The target was the PilZ domain of the uncharacterized protein aq_1583 from Aquifex aeolicus.

Target sequence: RRRTVRVEPDPANPVVVELKVDSYSIKTKAKDISETGVGVILEKDKPESAEVIDIIQKNPNSWFDLYVHLPKHGTAHAKGRVRNLSIEEEGIYIRIGFEAEYSKEDREKVRRYVFE

Starting nanobody (VHH), numbered sequentially along the chain: AVQLQASGGGFVQPGGSLRLSCAASGFTVSDFAVGWFRQAPGKEREFVSAISGRGGSTYYADSVKGRFTISRDNSKNTVYLQMNSLRAEDTATYYCARVLLYNETDPESPSVYIVWGQGTQVTVSS

In silico complex, binder last:
């Protein structure tokens, strides 16, 4: 059985994720990241959070652009698709899976961050 | 923008009635559970009543059963709370809210709600 390693970024050195969902461009911090995906938190009290979640629930199979800003490892671009939504104490957790064949250069940046 | 606006609060004597309204904009009110919560000074926000999305199932806190009735008017995109036989202990700020997920199964928990409007004050006193 294959295993996916997930790491939680140090709060002092956050991984910043830009989500491009329909007409929304949202900048947030990763709660966790792996070679295959990223978990982010949206603020419960922002109106745009509800709007973005409504779009996701209406279009569950849609791919959207992600820009993942990795401290000391640069920015990776991938298409993402939502795998899971949950409400947590700190906000709305979204688990996003990366497309399988995003660029080798971007995959290497993510891999280095996760394992180094 | 996804918003809810609660209104209809006021001052009333014990035994009286009020009808609260929760007007929705930016979403279709029948797609999600909408709930009423209340908070008295120095107390935690507590569940009052909820109406589920498409099925329209209704939920009530034990303290309000038989006195309060929740309803929905889809043509006005609005949820109502009819409050009868009001008591001093019903005095609170009343908030309406919408759940995150279409098929939420626990509408009594405030943790599943994401959109909270400004409250409307209900004061029951002689």
């Amino acid at each position: 059985r294959r295993r996916t390693v997930r790491v939680e970024p140090d709060p002092a050195n956050p991984v910043v994720v830009e989500l491009k969902v329909d007409s929304y461009s949202i900048k947030t911090k990763a709660k966790d990241i792996s070679e295959t995906g990223v978990g982010v938190i949206l603020e419960k009290d922002k109106p745009e959070s509800a709007e973005v979640i409504d779009i996701i629930q209406k279009n569950p199979n849609s791919w959207f652009d992600l820009y993942v800003h990795l401290p000391k490892h640069g920015t990776a671009h991938a298409k993402g698709r939502v795998r899971n939504l949950s409400i947590e104490e700190e906000g709305i957790y979204i688990r996003i899976g990366f497309e399988a064949e995003y660029s080798k250069e971007d995959r290497e940046k993510v891999r280095r961050y996760v394992f180094e | 923008a996804v918003q809810l606006q609660a209104s209809g609060g006021g001052f009333v004597q014990p035994g009286g009635s009020l009808r609260l309204s929760c007007a929705a904009s930016g979403f279709t009110v029948s797609d999600f559970a909408v709930g009423w919560f209340r908070q008295a000074p120095g107390k935690e926000r507590e569940f009052v009543s909820a109406i589920s999305g498409r099925g329209g199932s209704t939920y009530y806190a034990d303290s309000v059963k038989g006195r309060f009735t929740i309803s929905r008017d889809n043509s006005k995109n609005t949820v109502y709370l009819q409050m009868n036989s009001l008591r001093a202990e019903d005095t609170a700020t009343y908030y309406c809210a919408r759940v995150l997920l279409y098929n939420e199964t626990d509408p009594e928990s405030p943790s599943v709600y994401i959109v909270w409007g400004q409250g409307t004050q209900v004061t029951v006193s002689s």

All structures and binding outcomes described here were predicted by computation, and none was measured in an assay.

## Design 1: I114D and V115W

The edits I114D and V115W, in the binder's CDR3, made predicted binding far weaker than for the starting parent sequence. I114 had rested against A50 in a target helix, which V115 only grazed; afterward, the binder could not be placed with confidence. A carboxylate may have suited that nonpolar contact poorly, though the bulky tryptophan could also have been responsible.

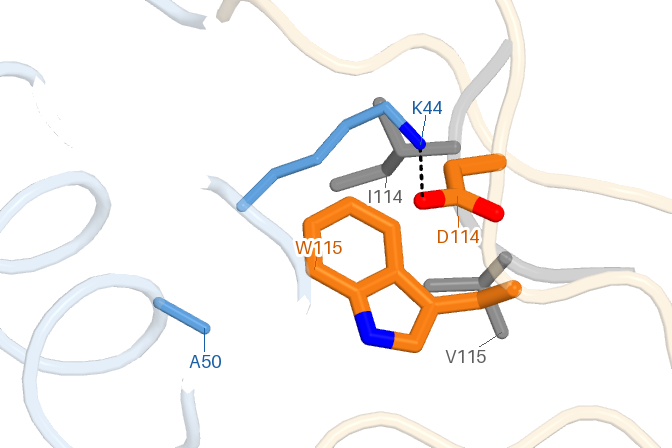
I114D and V115W near target K44 and A50, with the old binder laid onto the new pose, old side chains in gray, new ones in orange and target residues in blue. Only one of the repeated predictions is pictured each time, with dashes for its possible hydrogen bonds; only those that persist from model to model count as bonds in the text.

## Design 2: V112Y and I114R

Pairing V112Y with I114R in CDR3 also gave far weaker predicted binding. V112 had lain at the edge of target strand residue I87, and I114 against target A50. The edited binder had no reliable placement, so an unwelcome charge and excess bulk both remained possible causes.

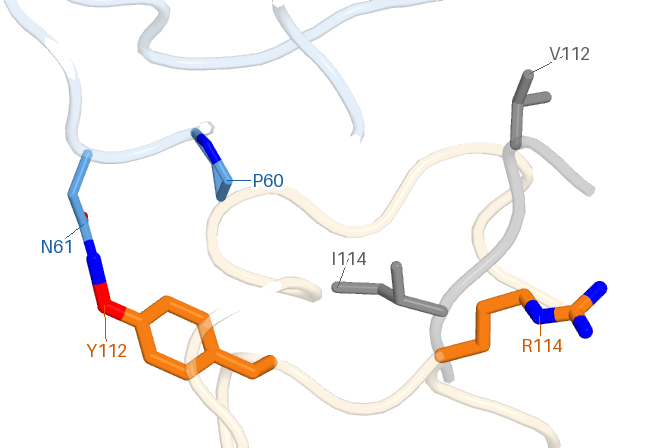
V112Y and I114R near target P60 and N61, with the old binder superimposed on the new pose.

## Design 3: F32Y and S111I

With F32Y in CDR1 and S111I in CDR3, predicted binding was far weaker. Both original residues had made only glancing contacts, F32 with target D54 and Q57, and S111 with target K44 and I87. The new complex was uncertain, and such light contacts did not explain the loss.

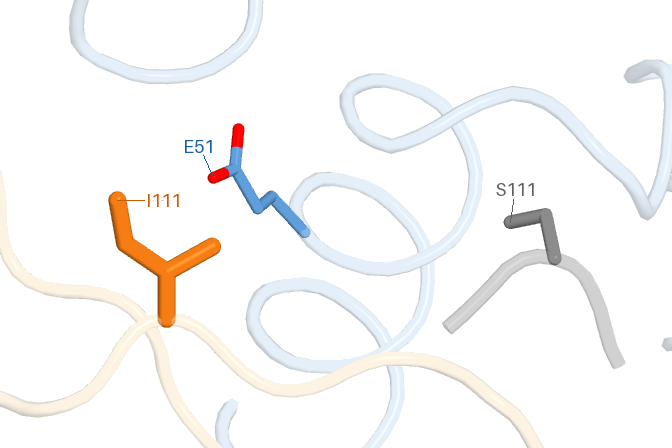
S111I near target E51, with the old binder overlaid on the new pose.

## Design 4: F32Y and Y102E

Combining F32Y with the CDR3 edit Y102E left predicted binding about the same. Y32 formed a hydrogen bond to target D54. E102 kept the backbone hydrogen bond to target Q57 but traded the tyrosine's packing there for a salt bridge to target K58, which binder D31 also engaged. The new polar contacts may only have offset the lost packing and the cost of shedding water. Neither edit was kept.

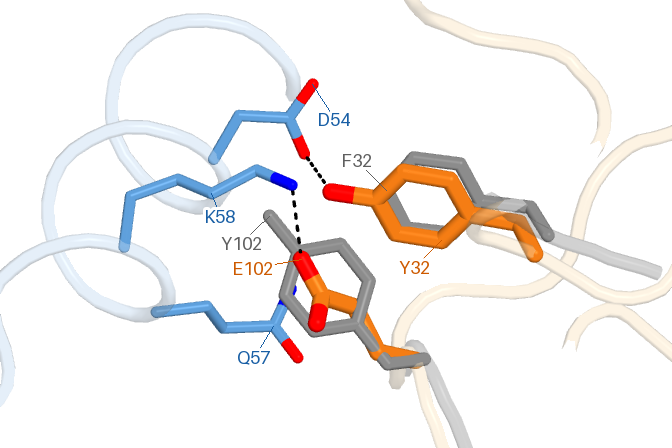
Y102E and F32Y beside target D54, Q57 and K58.

## Design 5: L101E and V115M

Predicted binding became far weaker after the CDR3 edits L101E and V115M. L101 had brushed target Q57 and L85, and V115 had brushed target A50. No dependable arrangement emerged for the new complex. A charge near the hydrophobic L85 was a plausible cause, but its effect could not be separated from the methionine's.

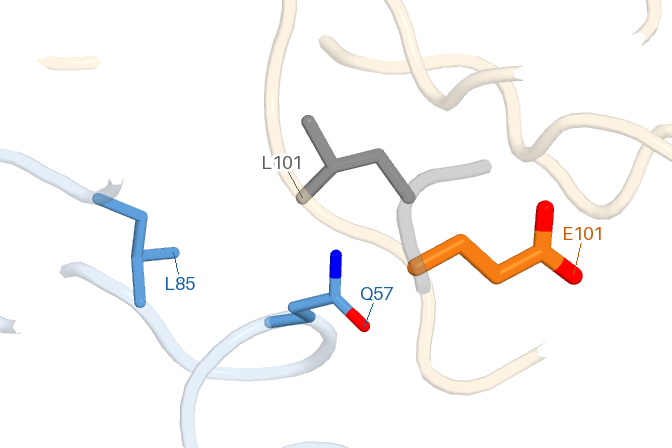
L101E with target Q57 and L85.

## Design 6: R54S and Y102L

R54S in CDR2 and Y102L in CDR3 together made predicted binding stronger. Binder position 54 had no lasting contact with the target before or after. L102 preserved the backbone hydrogen bond and packing at target Q57 and also lay against target K58, whose long hydrocarbon stem can accommodate a leucine. Nearby, binder D31 gained a salt bridge to K58, and binder F32 settled against target D54.

The contacts pointed toward the leucine, although neither edit was tested alone. Both passed into the new parent sequence.

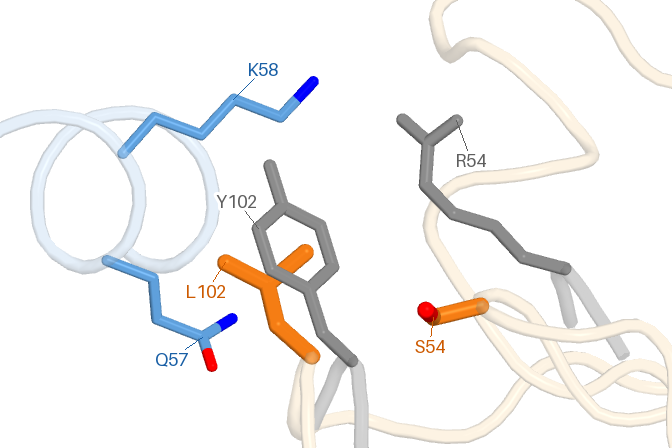
Y102L and R54S, shown with target Q57 and K58.

## Design 7: L100A

The single CDR3 edit L100A produced far stronger predicted binding. Leucine had reached target I53, I87 and I92; alanine retained the I87 contact and the backbone hydrogen bond to target Q57. Its binder neighbor L101 now pressed against target S86 and I87, while binder F32 shifted from target D54 to K58.

The smaller side chain probably let the loop fit better against the target strand. A residue can touch much of a hydrophobic patch and still hold its neighbors away from it. L100A joined the parent sequence.

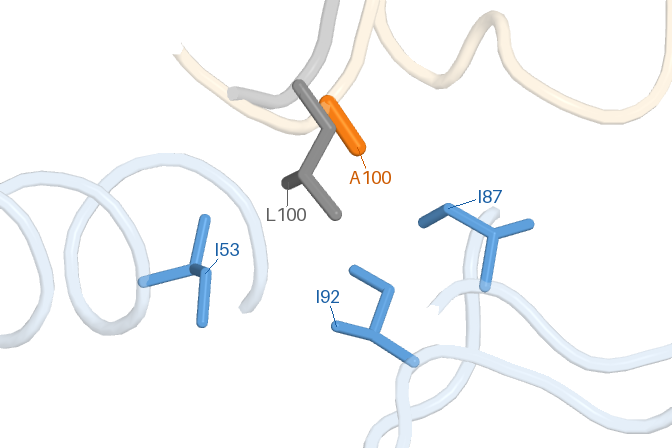
L100A beside target I53, I87 and I92.

## Design 8: F32Y and E104Q

Adding F32Y and the CDR3 edit E104Q made no appreciable difference to predicted binding. Y32 kept the phenylalanine's contact with target K58, leaned on target D54 and formed hydrogen bonds to D54 and Q57. Q104 skimmed target I87, where glutamate had made no stable contact, and binder A1 gained a backbone hydrogen bond to target E51. The added bonds may merely have replaced bonds to water, and the edits were not retained.

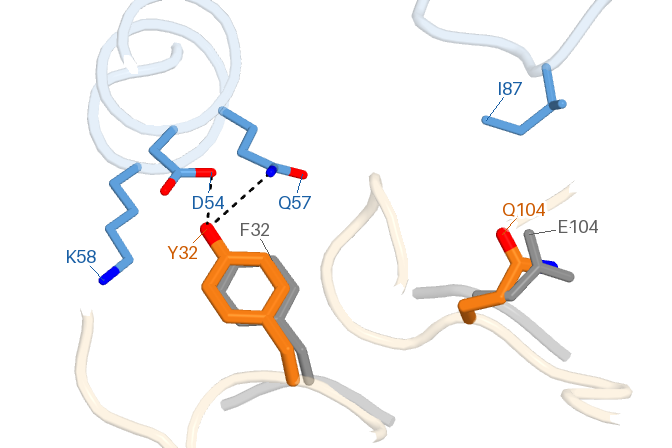
F32Y and E104Q with target D54, Q57, K58 and I87.

## Design 9: V112F and I114S

The design carrying V112F and I114S in CDR3 showed far weaker predicted binding. In the parent sequence, I114 nestled among target K44, A50 and I92, while V112 just reached target I87. Serine offered little nonpolar surface for the first site, and phenylalanine added bulk at the second. Either could have mattered, but the new complex was too uncertain to interpret.

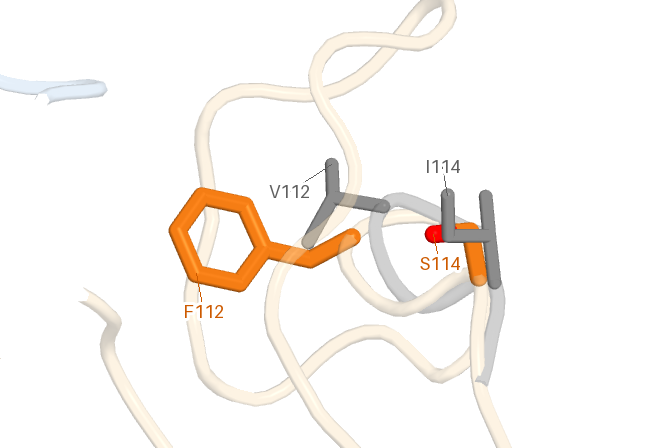
I114S and V112F, with the old binder laid onto the new pose and no target residue near enough to draw.

## Design 10: V112F

On its own, V112F made predicted binding far weaker. The ring made fuller contact with target I87 than valine had, but binder F32 and L102 both lost their packing against target K58, with F32 moving to target D54. Accommodating the ring at the strand may have disturbed the fit along the helix. This edit alone could have accounted for much of the loss in design 9.

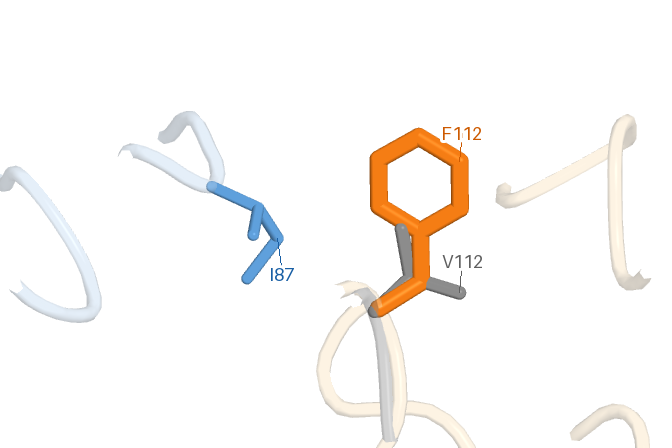
V112F beside target I87.

## Design 11: A100V and S111Y

Far weaker predicted binding followed the CDR3 edits A100V and S111Y. A100 had contacted target I87 and made a backbone hydrogen bond to target Q57, while S111 made one to target K44. The edited binder found no trustworthy position. Crowding was possible at either site, although the still larger leucine at position 100 had allowed a defined complex, which cast some suspicion on the tyrosine.

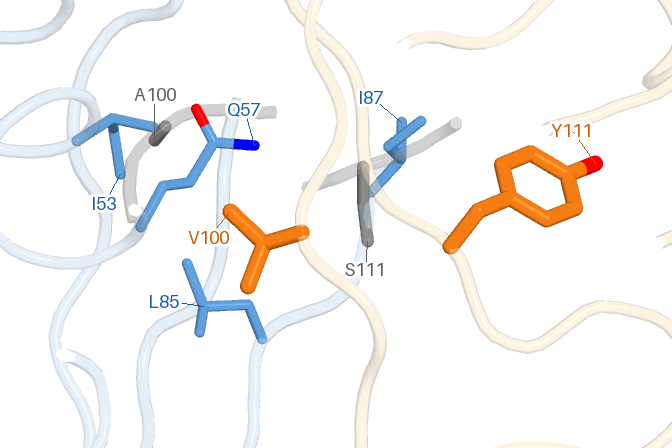
A100V and S111Y with target I53, Q57, L85 and I87, the old binder superimposed on the new pose.

## Design 12: E104K and I114F

When E104K and I114F were introduced into CDR3, predicted binding was weaker. F114 kept the isoleucine's partners and spread onto target E43, S49 and I53. The previously unengaged position 104 now met target I87, as did binder V112, and binder L101 reached target I92. However, the binder lost L102's contact with target K58 and S111's backbone hydrogen bond to target K44. The broader contact apparently did not repay those losses.

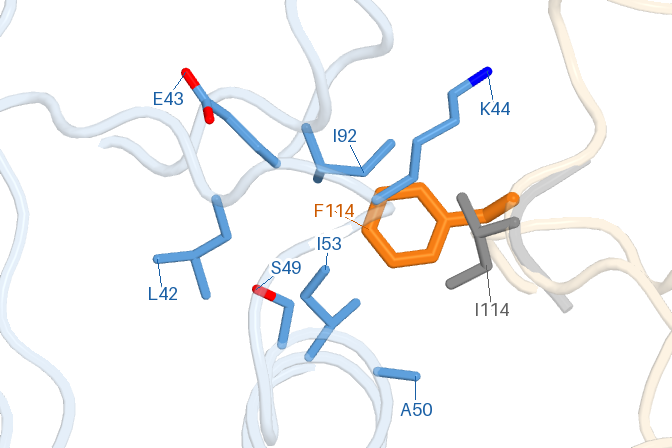
I114F among target L42, E43, K44, S49, A50, I53 and I92.

## Design 13: V112W and I114Q

The CDR3 pair V112W and I114Q weakened predicted binding. W112 lay more fully against target I87 than valine had, and binder F32 gained contact with target D54. Q114 stayed against target K44 and A50 and formed hydrogen bonds to the K44 backbone and target S49, but it no longer reached target I92. Those bonds may have been a poor exchange for nonpolar contact, or the tryptophan may have been at fault. Since the loss was smaller than with V112F, size at position 112 could not be the whole explanation.

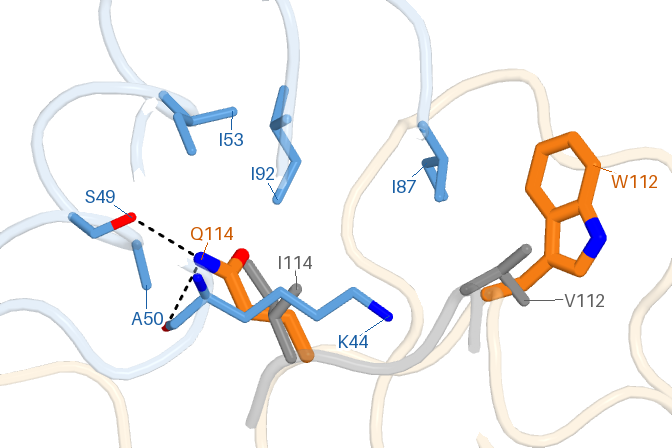
I114Q and V112W with target K44, S49, A50, I53, I87 and I92.

## Design 14: S111E and V115W

Predicted binding was slightly weaker with S111E and V115W in CDR3. E111 gave up the backbone hydrogen bond to target K44 and only grazed target I87, while W115 made firmer contact with target A50. The backbone hydrogen bond to target E51 passed from binder V2 to A1, and binder L101 left target L85, though D31 and F32 added packing on the target helix. The mild net cost suggested that V115W alone was unlikely to explain design 1.

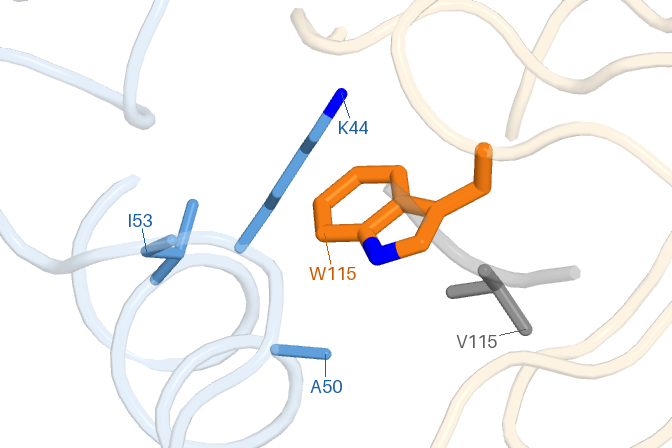
V115W near target K44, A50 and I53.

## Design 15: F32Y

Tested alone, F32Y left predicted binding essentially unchanged. The CDR1 ring remained against target K58, added contact with target D54 and formed hydrogen bonds to D54 and Q57. This isolated the hydroxyl group and showed no net benefit from it, perhaps because these polar target residues were already well satisfied by water. The parent sequence kept phenylalanine.

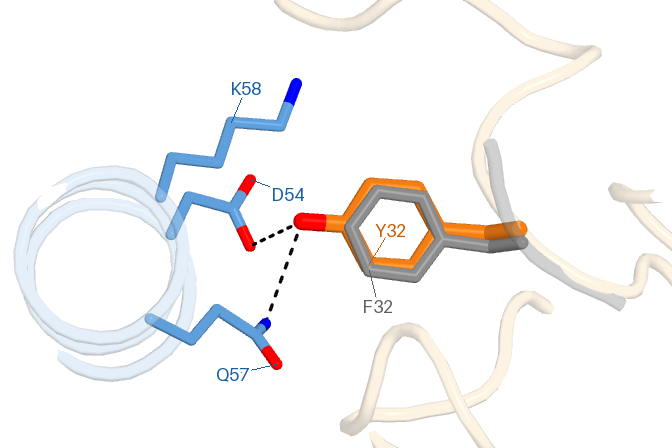
F32Y beside target D54, Q57 and K58.

## Design 16: L102N

The CDR3 edit L102N led to weaker predicted binding. Asparagine preserved the backbone hydrogen bond and packing at target Q57 but lost touch with target K58. That lysine also lost its salt bridge with binder D31 and its contact with binder F32. Because the two side chains are similar in size, leucine's nonpolar surface probably helped hold the lysine where CDR1 could meet it.

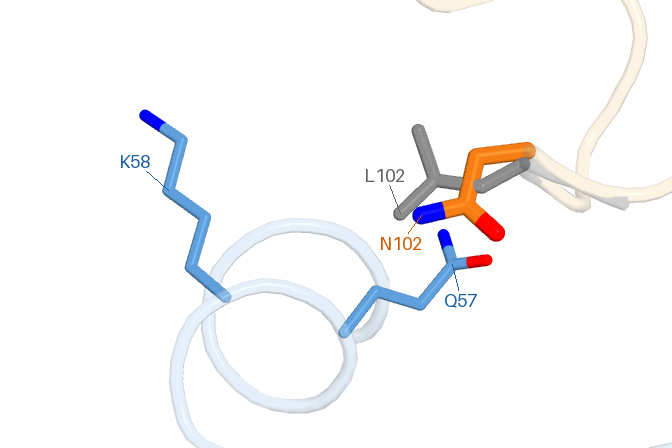
L102N beside target Q57 and K58.

## Design 17: F32Y and V34M

With the CDR1 edits F32Y and V34M, predicted binding stayed about level. Y32 remained on target K58 and added a hydrogen bond to target D54, while position 34 engaged the target in neither form. Binder I114 lost contact with target A50 and I92 without an evident net penalty. Neither edit was carried forward.

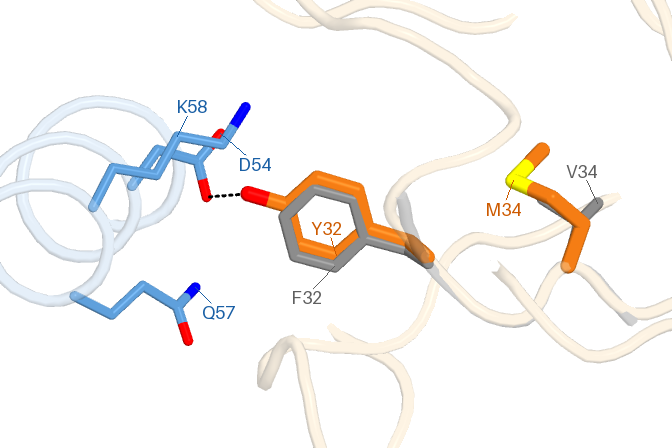
F32Y and V34M, shown with target D54, Q57 and K58.

## Design 18: E108R and P110E

E108R and P110E, both in CDR3, made predicted binding slightly stronger. Neither position had a persistent target contact before or after, and binder I114 lost its contact with target I92, so the contacts did not explain the gain. Altered charge or flexibility in the loop was one possibility. Both edits entered the parent sequence.

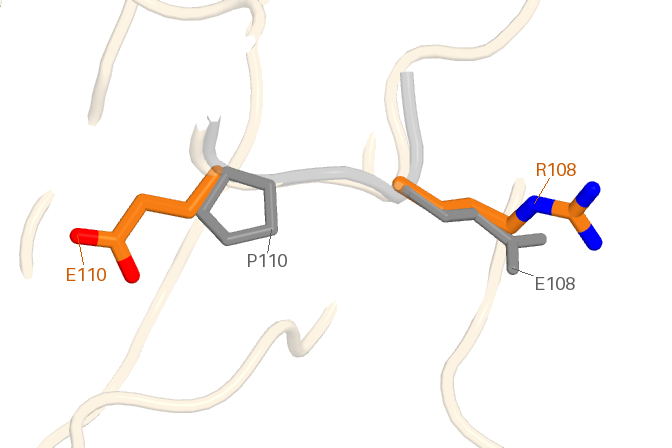
E108R and P110E, with no target residue near enough to draw.

## Design 19: V115L

Predicted binding was much the same after the CDR3 edit V115L. Valine's faint contact with target A50 disappeared, and binder V2 also stopped resting on that residue. The valine appeared to contribute little directly, and the edit was not kept.

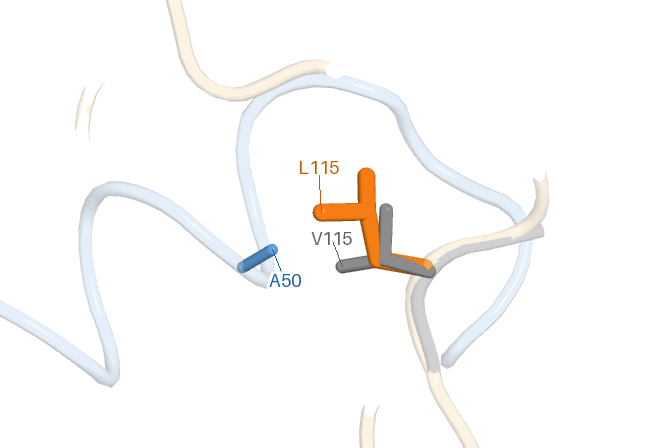
V115L near target A50.

## The final sequence and the target's preferences

Design 18 was the best overall. It carried R54S, L100A, Y102L, E108R and P110E, its interface was modelled with confidence, and its predicted binding was far stronger than that of the starting nanobody.

Final sequence: AVQLQASGGGFVQPGGSLRLSCAASGFTVSDFAVGWFRQAPGKEREFVSAISGSGGSTYYADSVKGRFTISRDNSKNTVYLQMNSLRAEDTATYYCARVALLNETDPRSESVYIVWGQGTQVTVSS

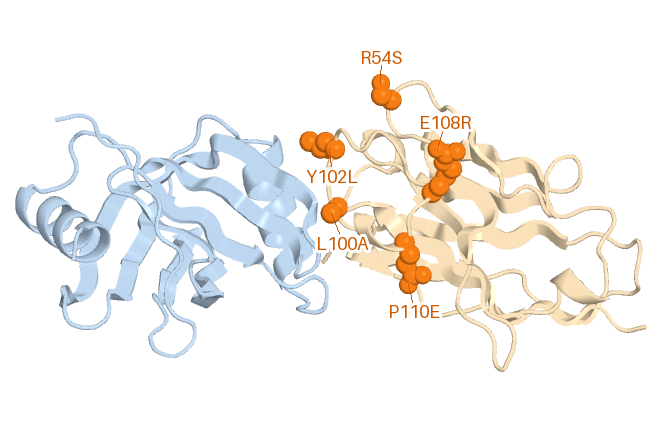
The whole final complex, with the target in pale blue, the binder in pale orange and side chains that differ from the start as orange spheres.

The predictions favored a binder whose CDR3 positions 100 to 102 spanned the target's helix and neighboring strands. Alanine suited position 100, where it contacted target I92 in the final complex and seemed to leave room for binder L101 along target L85, S86 and I87. Leucine suited position 102, against target Q57 and K58. Both A100 and L102 made backbone hydrogen bonds to Q57.

Around this core, the favored binder matched the helix's charges, with acidic D31 paired to target K58 and basic R98 to target D54. An aromatic ring at binder position 32, either phenylalanine or tyrosine, covered K58. Binder V2 lay on target A50 and E51, the small S111 made a backbone hydrogen bond to target K44, and the aliphatic I114 fitted against target K44, S49 and A50. V2, D31 and R98 were never varied, so their roles rested on modelled contacts alone.

The clearest things to avoid were leucine at binder position 100, asparagine at 102 and phenylalanine at 112. The predictions also disfavored every design that placed a charge at 101, enlarged 111 or replaced I114, although those edits always came with another. Extra hydrogen bonds and larger side chains were no guarantee of stronger predicted binding, which tended to favor modest nonpolar residues that left the contacts around target K58 intact.